Mutational Design of a Nanobody Against a Putative Competence-Damage Inducible Protein

The target was a putative competence-damage inducible protein from the Asgard archaea, or possibly one domain of it.

Target sequence: MKDNKRVASILLEKNWTVSTAESCTGGLLAHTITNASGSSNYFSNGYITYSDEAKMQELNIPKDAIEEFSSYSGKVAELMAEEVRKKSHSTFGIATTGIAPPGDSSSSFPTGTIFIGISTANKLEHFEFFLRNKSRKRFKRKVVKLALNLLREIVTEQMSKKT

Starting nanobody sequence: EVQLLESGGGLVQPGGSLRLSCAASGRTSNILSMAWFRQAPGKERELVSEINKIGITDYADSVKGRFTISRDNSKNTLYLQMNSLKPEDTAVYYCNALKRPGSGTYDYWGQGTLVTVSS

Computed backbone of the complex, before any changes:
């Protein structure tokens, strides 16, 4: 995957690191990141916080944040990214959450909703997307593609800053 | 509210090319993705291609490798380059924008442009 190879190259060159917090992608983001040679130099861990309880227990996401915003939210995606970055002492944290097919009837967000959180030392932000497809496997692959594209943009942006 | 206006449809021979355009106007902020759909006579409307706000694309298997979706953010214009056209590509092509106003999601549709592929 072209984005992953580019991200790996930059992270290796800069001695930067990344950590992951995954919900809807179920570990596929970490799997894809580690396909690149030398990935043990920039990736040490990722969390698969597939339930709300796992988000609270493993990443210390506040229960009231999940209740107020939903696990399918920009806010929770940001918290996941920030907490994994801090726990892992990484340069970048990235999080995925969303509503994979066939959906979640308890949510006001439709099937195909995606939030990706990104955390750096000086930035905490989220990105919202929507995918119209109905395949659960295709959804997960596309969320990983979105996440890696965003990560490439962020690491490239940080590389071009003057010290 | 978003208004979408398609152009570029027409009659073309098999193997030919067309480029469709979709001009977006109105409240275009917070568009999550834009897409091309098509509807052939007697068939359901189907997704042809989509592009999200950061440029990630997806294609129906039937058009992959022949069609290219793109956009020009400075002109708020969506494009579909259609190459190696086949008779089965004959349809009305619709531009779509997906936007999240408030707590729901909302589709905006153009009027459509006809593409006919025949000798």

The site comprised strand residues Thr113 and Glu128 to Leu131, loop residues Pro110, Arg132 and Lys134, and a helical face bearing Lys142, Lys145, Leu146, Asn149 and Leu150. Numbering ran sequentially along each chain, without an antibody scheme. All structures and binding outcomes were computed, not measured. Each design was made from the running best, initially the starting nanobody, and its mutations were carried forward only where stated.

1. Binder Ile54 was mutated to Met and Ile56 to Ala, both in CDR2. Their original contacts were unknown, because the starting nanobody could not be placed reliably on the target. With these mutations, the predicted association deteriorated. The variant's placement was also uncertain, leaving no structural explanation.

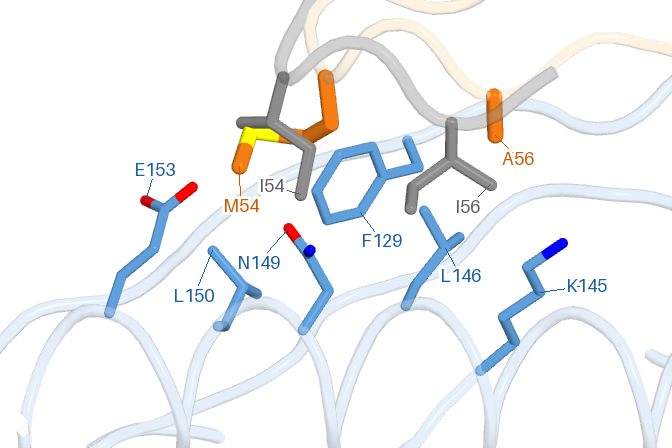
Binder Ile54 to Met and Ile56 to Ala, with old side chains in gray, new ones in orange, and target Phe129, Lys145, Leu146, Asn149 and Leu150 in blue. These views use one predicted model apiece and draw its polar contacts as dashes; a bond that most other predictions lack is treated as absent in the text.

2. Binder Leu32 in CDR1 was mutated to Asn and Ile56 to Tyr, again without known starting contacts. The variant was predicted to be about as able to bind as the running best. It did adopt a defined pose: Asn32 lay against target Phe129 and Phe130 and hydrogen-bonded to the backbone of Glu128 and Phe130, while Tyr56 rested on target Leu146 and Asn149, hydrogen-bonding to the latter. Plausible contacts alone thus did not ensure a gain.

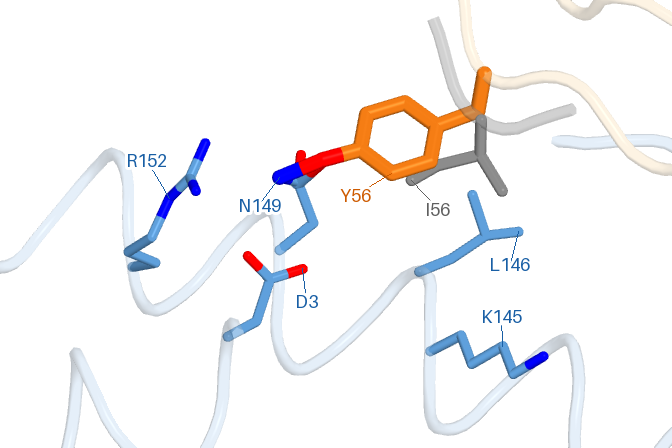
Binder Ile56 to Tyr, with target Lys145, Leu146, Asn149 and Arg152.

3. Binder Ile54 in CDR2 and Arg100 in CDR3, neither with established partners, were each mutated to Trp. Relative to the running best, the modelled affinity was lowered. No dependable pose emerged to show whether either bulky ring was responsible.

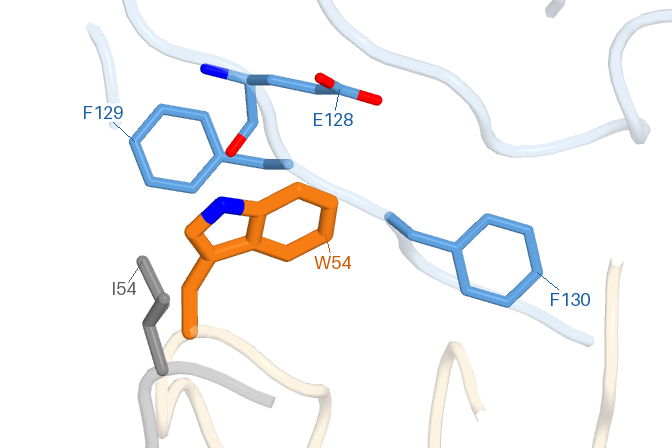
Binder Ile54 to Trp, with target Glu128, Phe129 and Phe130 and the earlier binder superposed on the new pose.

4. Binder Asn52 in CDR2, whose contacts were likewise undefined, was mutated to Asp. Predicted binding surpassed that of the running best, and the mutation was kept. The complex now had a defined pose, with Asp52 against target Phe129. Since Asp and Asn are similar in size, charge was the likely cause, perhaps through attraction to nearby target Lys142.

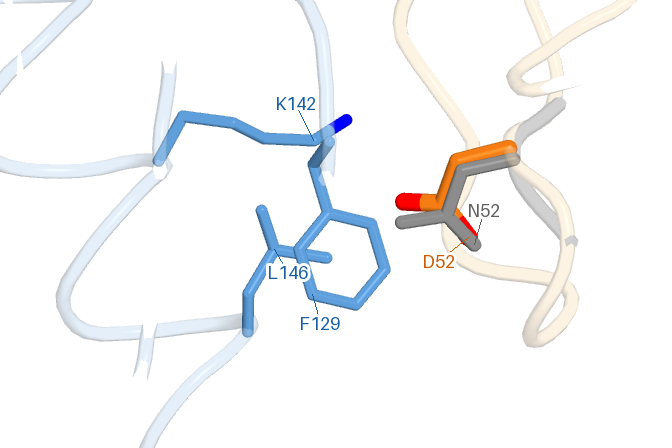
Binder Asn52 to Asp, with target Phe129, Lys142 and Leu146.

5. Binder Ser103 was mutated to Tyr and Asp107 to Glu, both CDR3 positions without persistent target contacts. The pair rendered the modelled binder stickier and was carried forward. Neither new residue engaged the target steadily, but binder Ala35, Arg100 and Tyr106 settled against target Arg132, Glu128 and Phe130, respectively, while binder Leu47 left Arg132. The benefit may have come from a repositioned loop, and could not be assigned to either mutation.

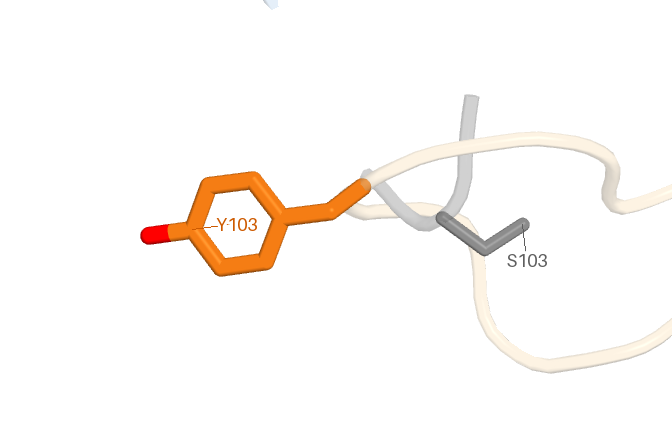
Binder Ser103 to Tyr, with the earlier binder superposed on the new pose and no target residue near enough to draw.

6. Binder Asp52 was mutated to Leu and Arg100 to Tyr. The former had touched target Phe129, and the latter had formed a salt bridge with target Glu128. The computed outcome was strongly negative for binding, and the pose became uncertain. Loss of complementary charge was a plausible cause, although the two effects could not be separated.

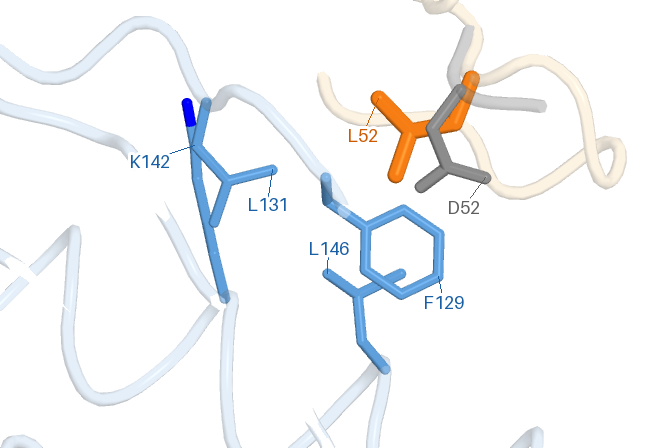
Binder Asp52 to Leu, with target Phe129, Leu131, Lys142 and Leu146.

7. Binder Ala35 in CDR1, which touched target Arg132, was mutated to Val, and Tyr106 in CDR3, which lay on target Pro110 and Phe130, to Phe. The predicted association deteriorated sharply. Val35 still met Arg132, but Phe106 had no lasting contact. Binder Glu50 lost its salt bridge to Arg132 and Thr57 its hydrogen bond to target Lys145, and a new bridge from binder Glu107 to Arg132 apparently did not compensate. Either the added bulk or the missing hydroxyl could have been responsible.

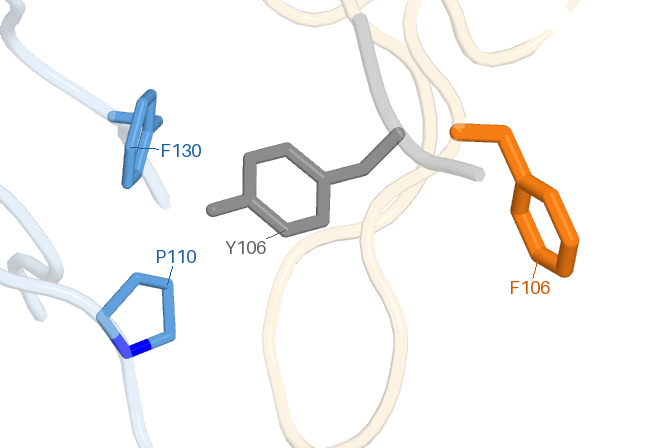
Binder Tyr106 to Phe, with target Pro110 and Phe130.

8. Binder Tyr106, resting on target Pro110 and Phe130, was mutated to Lys alone. The variant was predicted to be less able to bind. Lys106 found no stable partner, and binder Pro101 also withdrew from both target residues. A flexible, charged chain seemed a poor substitute for a ring on this nonpolar patch.

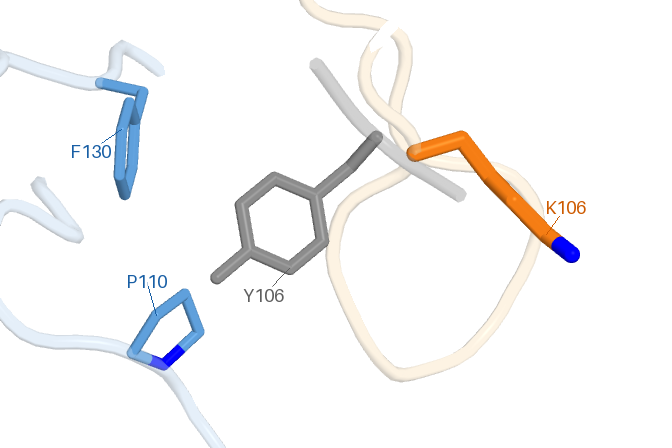
Binder Tyr106 to Lys, with target Pro110 and Phe130.

9. In CDR2, binder Lys53 was mutated to Thr and Ile56 to Val. Lys53 had hydrogen-bonded to the backbone of target Glu128 and touched Phe129, while Ile56 had lain against target Lys145, Leu146 and Asn149. The modelled affinity was raised, and this design became the running best. Val56 kept the same helical partners, whereas Thr53 only grazed the strand. Smaller side chains may have eased the fit, but the contacts did not explain the gain.

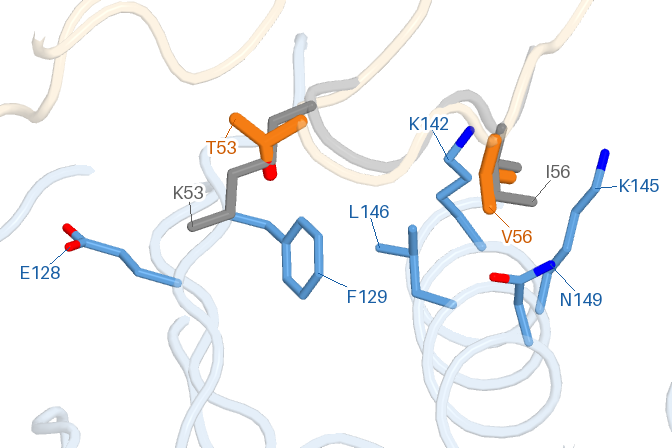
Binder Ile56 to Val and Lys53 to Thr, with target Glu128, Phe129, Lys145, Leu146 and Asn149.

10. Binder Leu32, which lay on target Glu128 and Phe130, was mutated to Phe, and CDR2 Thr57, whose backbone hydrogen-bonded to target Lys145, to Pro. Predicted binding trailed far behind that of the running best. Both positions kept their contacts, but binder Arg100 no longer rested against Glu128. Crowding by the larger ring or a constraint imposed by proline might have accounted for the loss.

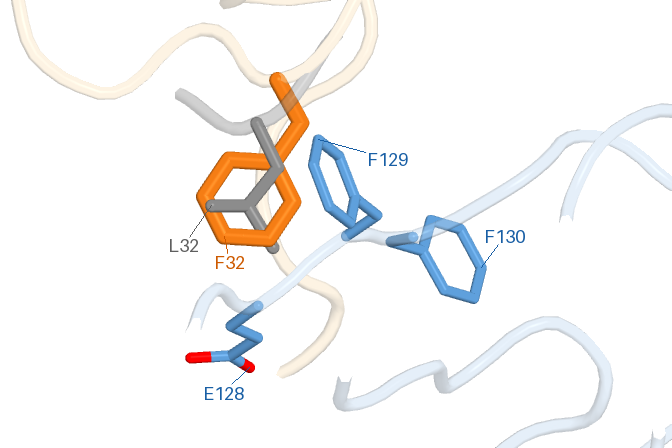
Binder Leu32 to Phe, with target Glu128, Phe129 and Phe130.

11. Binder Ser29 in CDR1 was mutated to Asp and Thr105 in CDR3 to Ile. Neither had touched the target consistently. The pair rendered the modelled binder much less sticky. Asp29 remained unengaged, while Ile105 took the place of binder Pro101 on target Pro110 and Phe130, and binder Ala35 left target Arg132. This suggested an unfavorable rearrangement of CDR3.

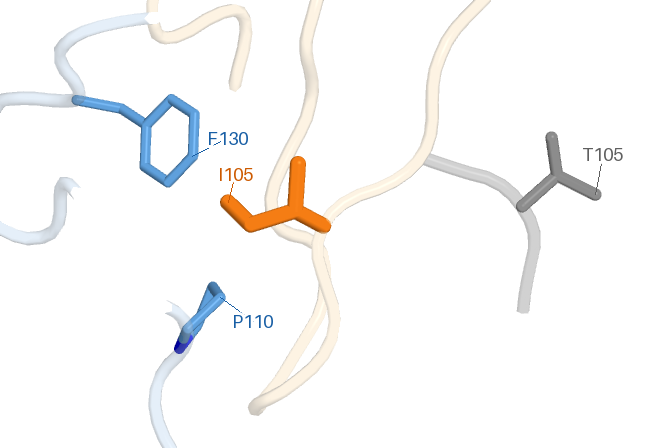
Binder Thr105 to Ile, with target Pro110 and Phe130 and the earlier binder superposed on the new pose.

12. In CDR3, binder Pro101, which sat on target Pro110 and Phe130, was mutated to Val, and Gly104, which had no regular partner, to Pro. The computed outcome was strongly negative for binding. Neither new residue held the target, and binder Tyr106 lost Phe130. Because proline restricts a backbone and glycine frees it, either mutation could have reshaped the loop.

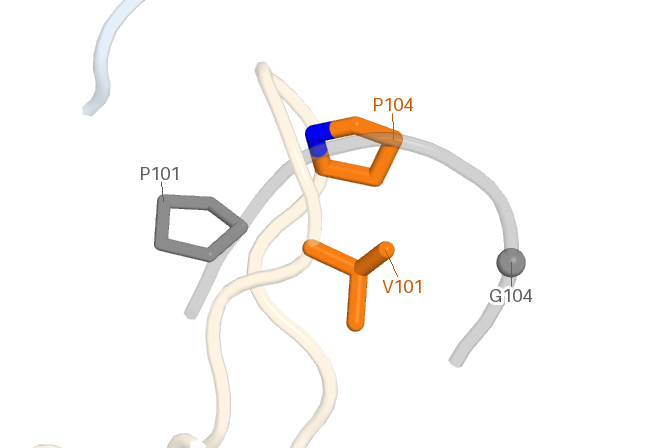
Binder Pro101 to Val and Gly104 to Pro, with the earlier binder superposed on the new pose and no target residue near enough to draw.

13. Binder Asp52, adjoining target Phe129, was mutated back to Asn. With this reversion, the predicted association deteriorated. Asn52 still touched Phe129, supporting the inference from design 4 that the negative charge mattered.

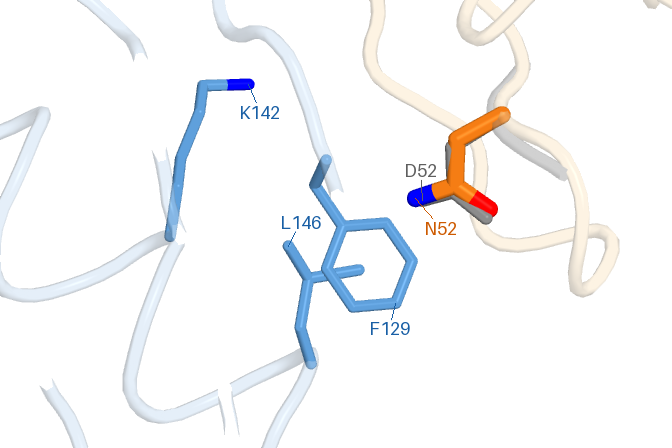
Binder Asp52 to Asn, with target Phe129, Lys142 and Leu146.

14. Binder Thr105, which lacked a persistent contact, was mutated to Ile alone. The variant was predicted to be far less able to bind. Ile105 again displaced binder Pro101 from target Pro110 and Phe130, and binder Ala35 again left target Arg132. New salt bridges from binder Asp58 and Asp61 to target Lys134 and Arg138, respectively, apparently did not compensate. This mutation sufficed for a loss like that of design 11, probably by competing for the nonpolar patch.

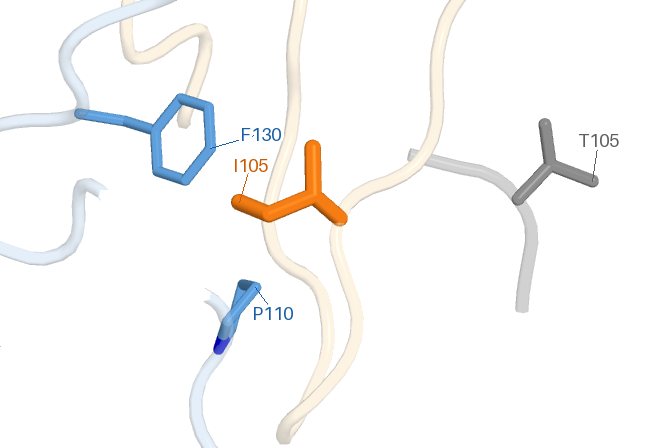
Binder Thr105 to Ile, with target Pro110 and Phe130 and the earlier binder overlaid on the new pose.

15. Binder Glu50 in CDR2, which formed salt bridges with target Arg132 and Lys134, was mutated to Gln. The modelled affinity was greatly lowered. Gln50 made only a hydrogen bond to Arg132. As the side chain's size hardly changed, the missing charge was the likely cause.

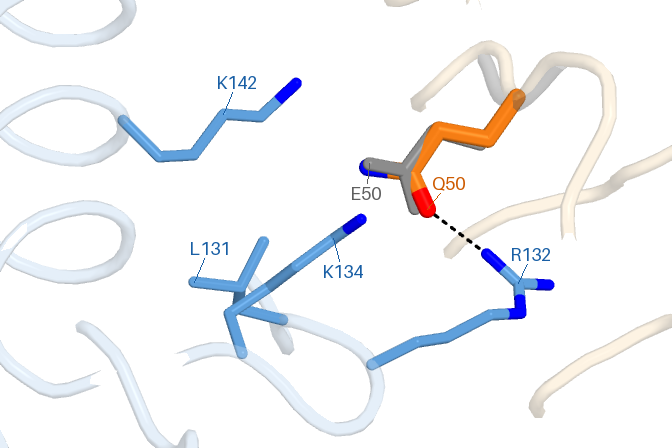
Binder Glu50 to Gln, with target Leu131, Arg132, Lys134 and Lys142.

16. Binder Tyr106, which in the running best touched target Phe130, was mutated to Val. Predicted binding fell far behind. Val106 made no sustained contact, and binder Pro101 lost target Pro110. As in design 8, the tyrosine appeared both to cover Phe130 and to help position the loop.

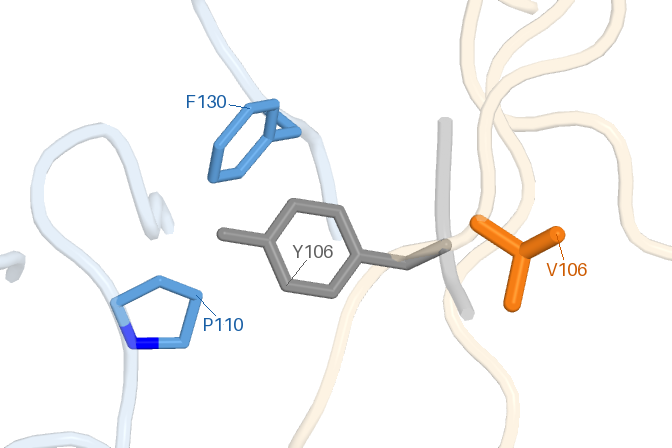
Binder Tyr106 to Val, with target Pro110 and Phe130.

17. Binder Thr105, without a steady partner, was mutated to Ile, and Tyr106, on target Phe130, to Val. Together they rendered the modelled binder less sticky. Ile105 occupied target Pro110 and Phe130, Val106 was unengaged, and binder Arg100 and Tyr103 reached target Phe109. The loss was milder than with either mutation alone, perhaps because isoleucine partly replaced the missing ring.

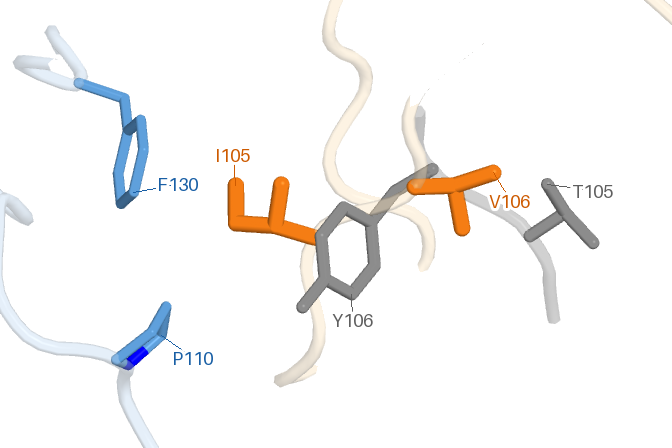
Binder Thr105 to Ile and Tyr106 to Val, with target Pro110 and Phe130 and the earlier binder superposed on the new pose.

Design 9 was the best overall, carrying Asn52 to Asp, Lys53 to Thr, Ile56 to Val, Ser103 to Tyr and Asp107 to Glu. It had a confidently modelled interface and was predicted to bind far better than the starting nanobody.

Final sequence: EVQLLESGGGLVQPGGSLRLSCAASGRTSNILSMAWFRQAPGKERELVSEIDTIGVTDYADSVKGRFTISRDNSKNTLYLQMNSLKPEDTAVYYCNALKRPGYGTYEYWGQGTLVTVSS

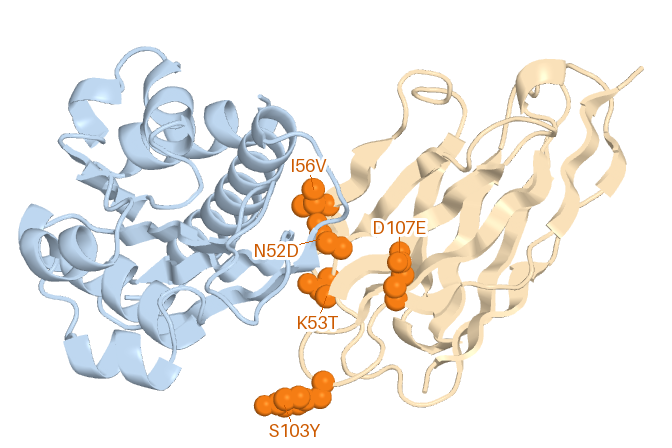
The whole final complex, with the target in pale blue, the binder in pale orange and side chains differing from the start as orange spheres.

The predictions favored complementary charge, most clearly binder Glu50 facing target Arg132 and Lys134, and binder Asp52 beside target Phe129. Neutral amides were poorer at both positions. Binder Asp58 paired with target Lys142 and Lys145, and binder Arg100 with target Glu128, though neither was tested alone. Aliphatic binder residues Ile54 and Val56 covered the helix around target Leu146, while binder Leu32, Leu98, Pro101 and Tyr106 gathered around target Phe130.

In the binder's CDR3, the predictions favored keeping Tyr106 and the small, polar Thr105, and avoiding mutations that drew Pro101 off the target, even when new contacts appeared. More tentatively, since the evidence came from paired mutations, they disfavored added bulk at binder positions 32 and 35 and new prolines at 57 and 104.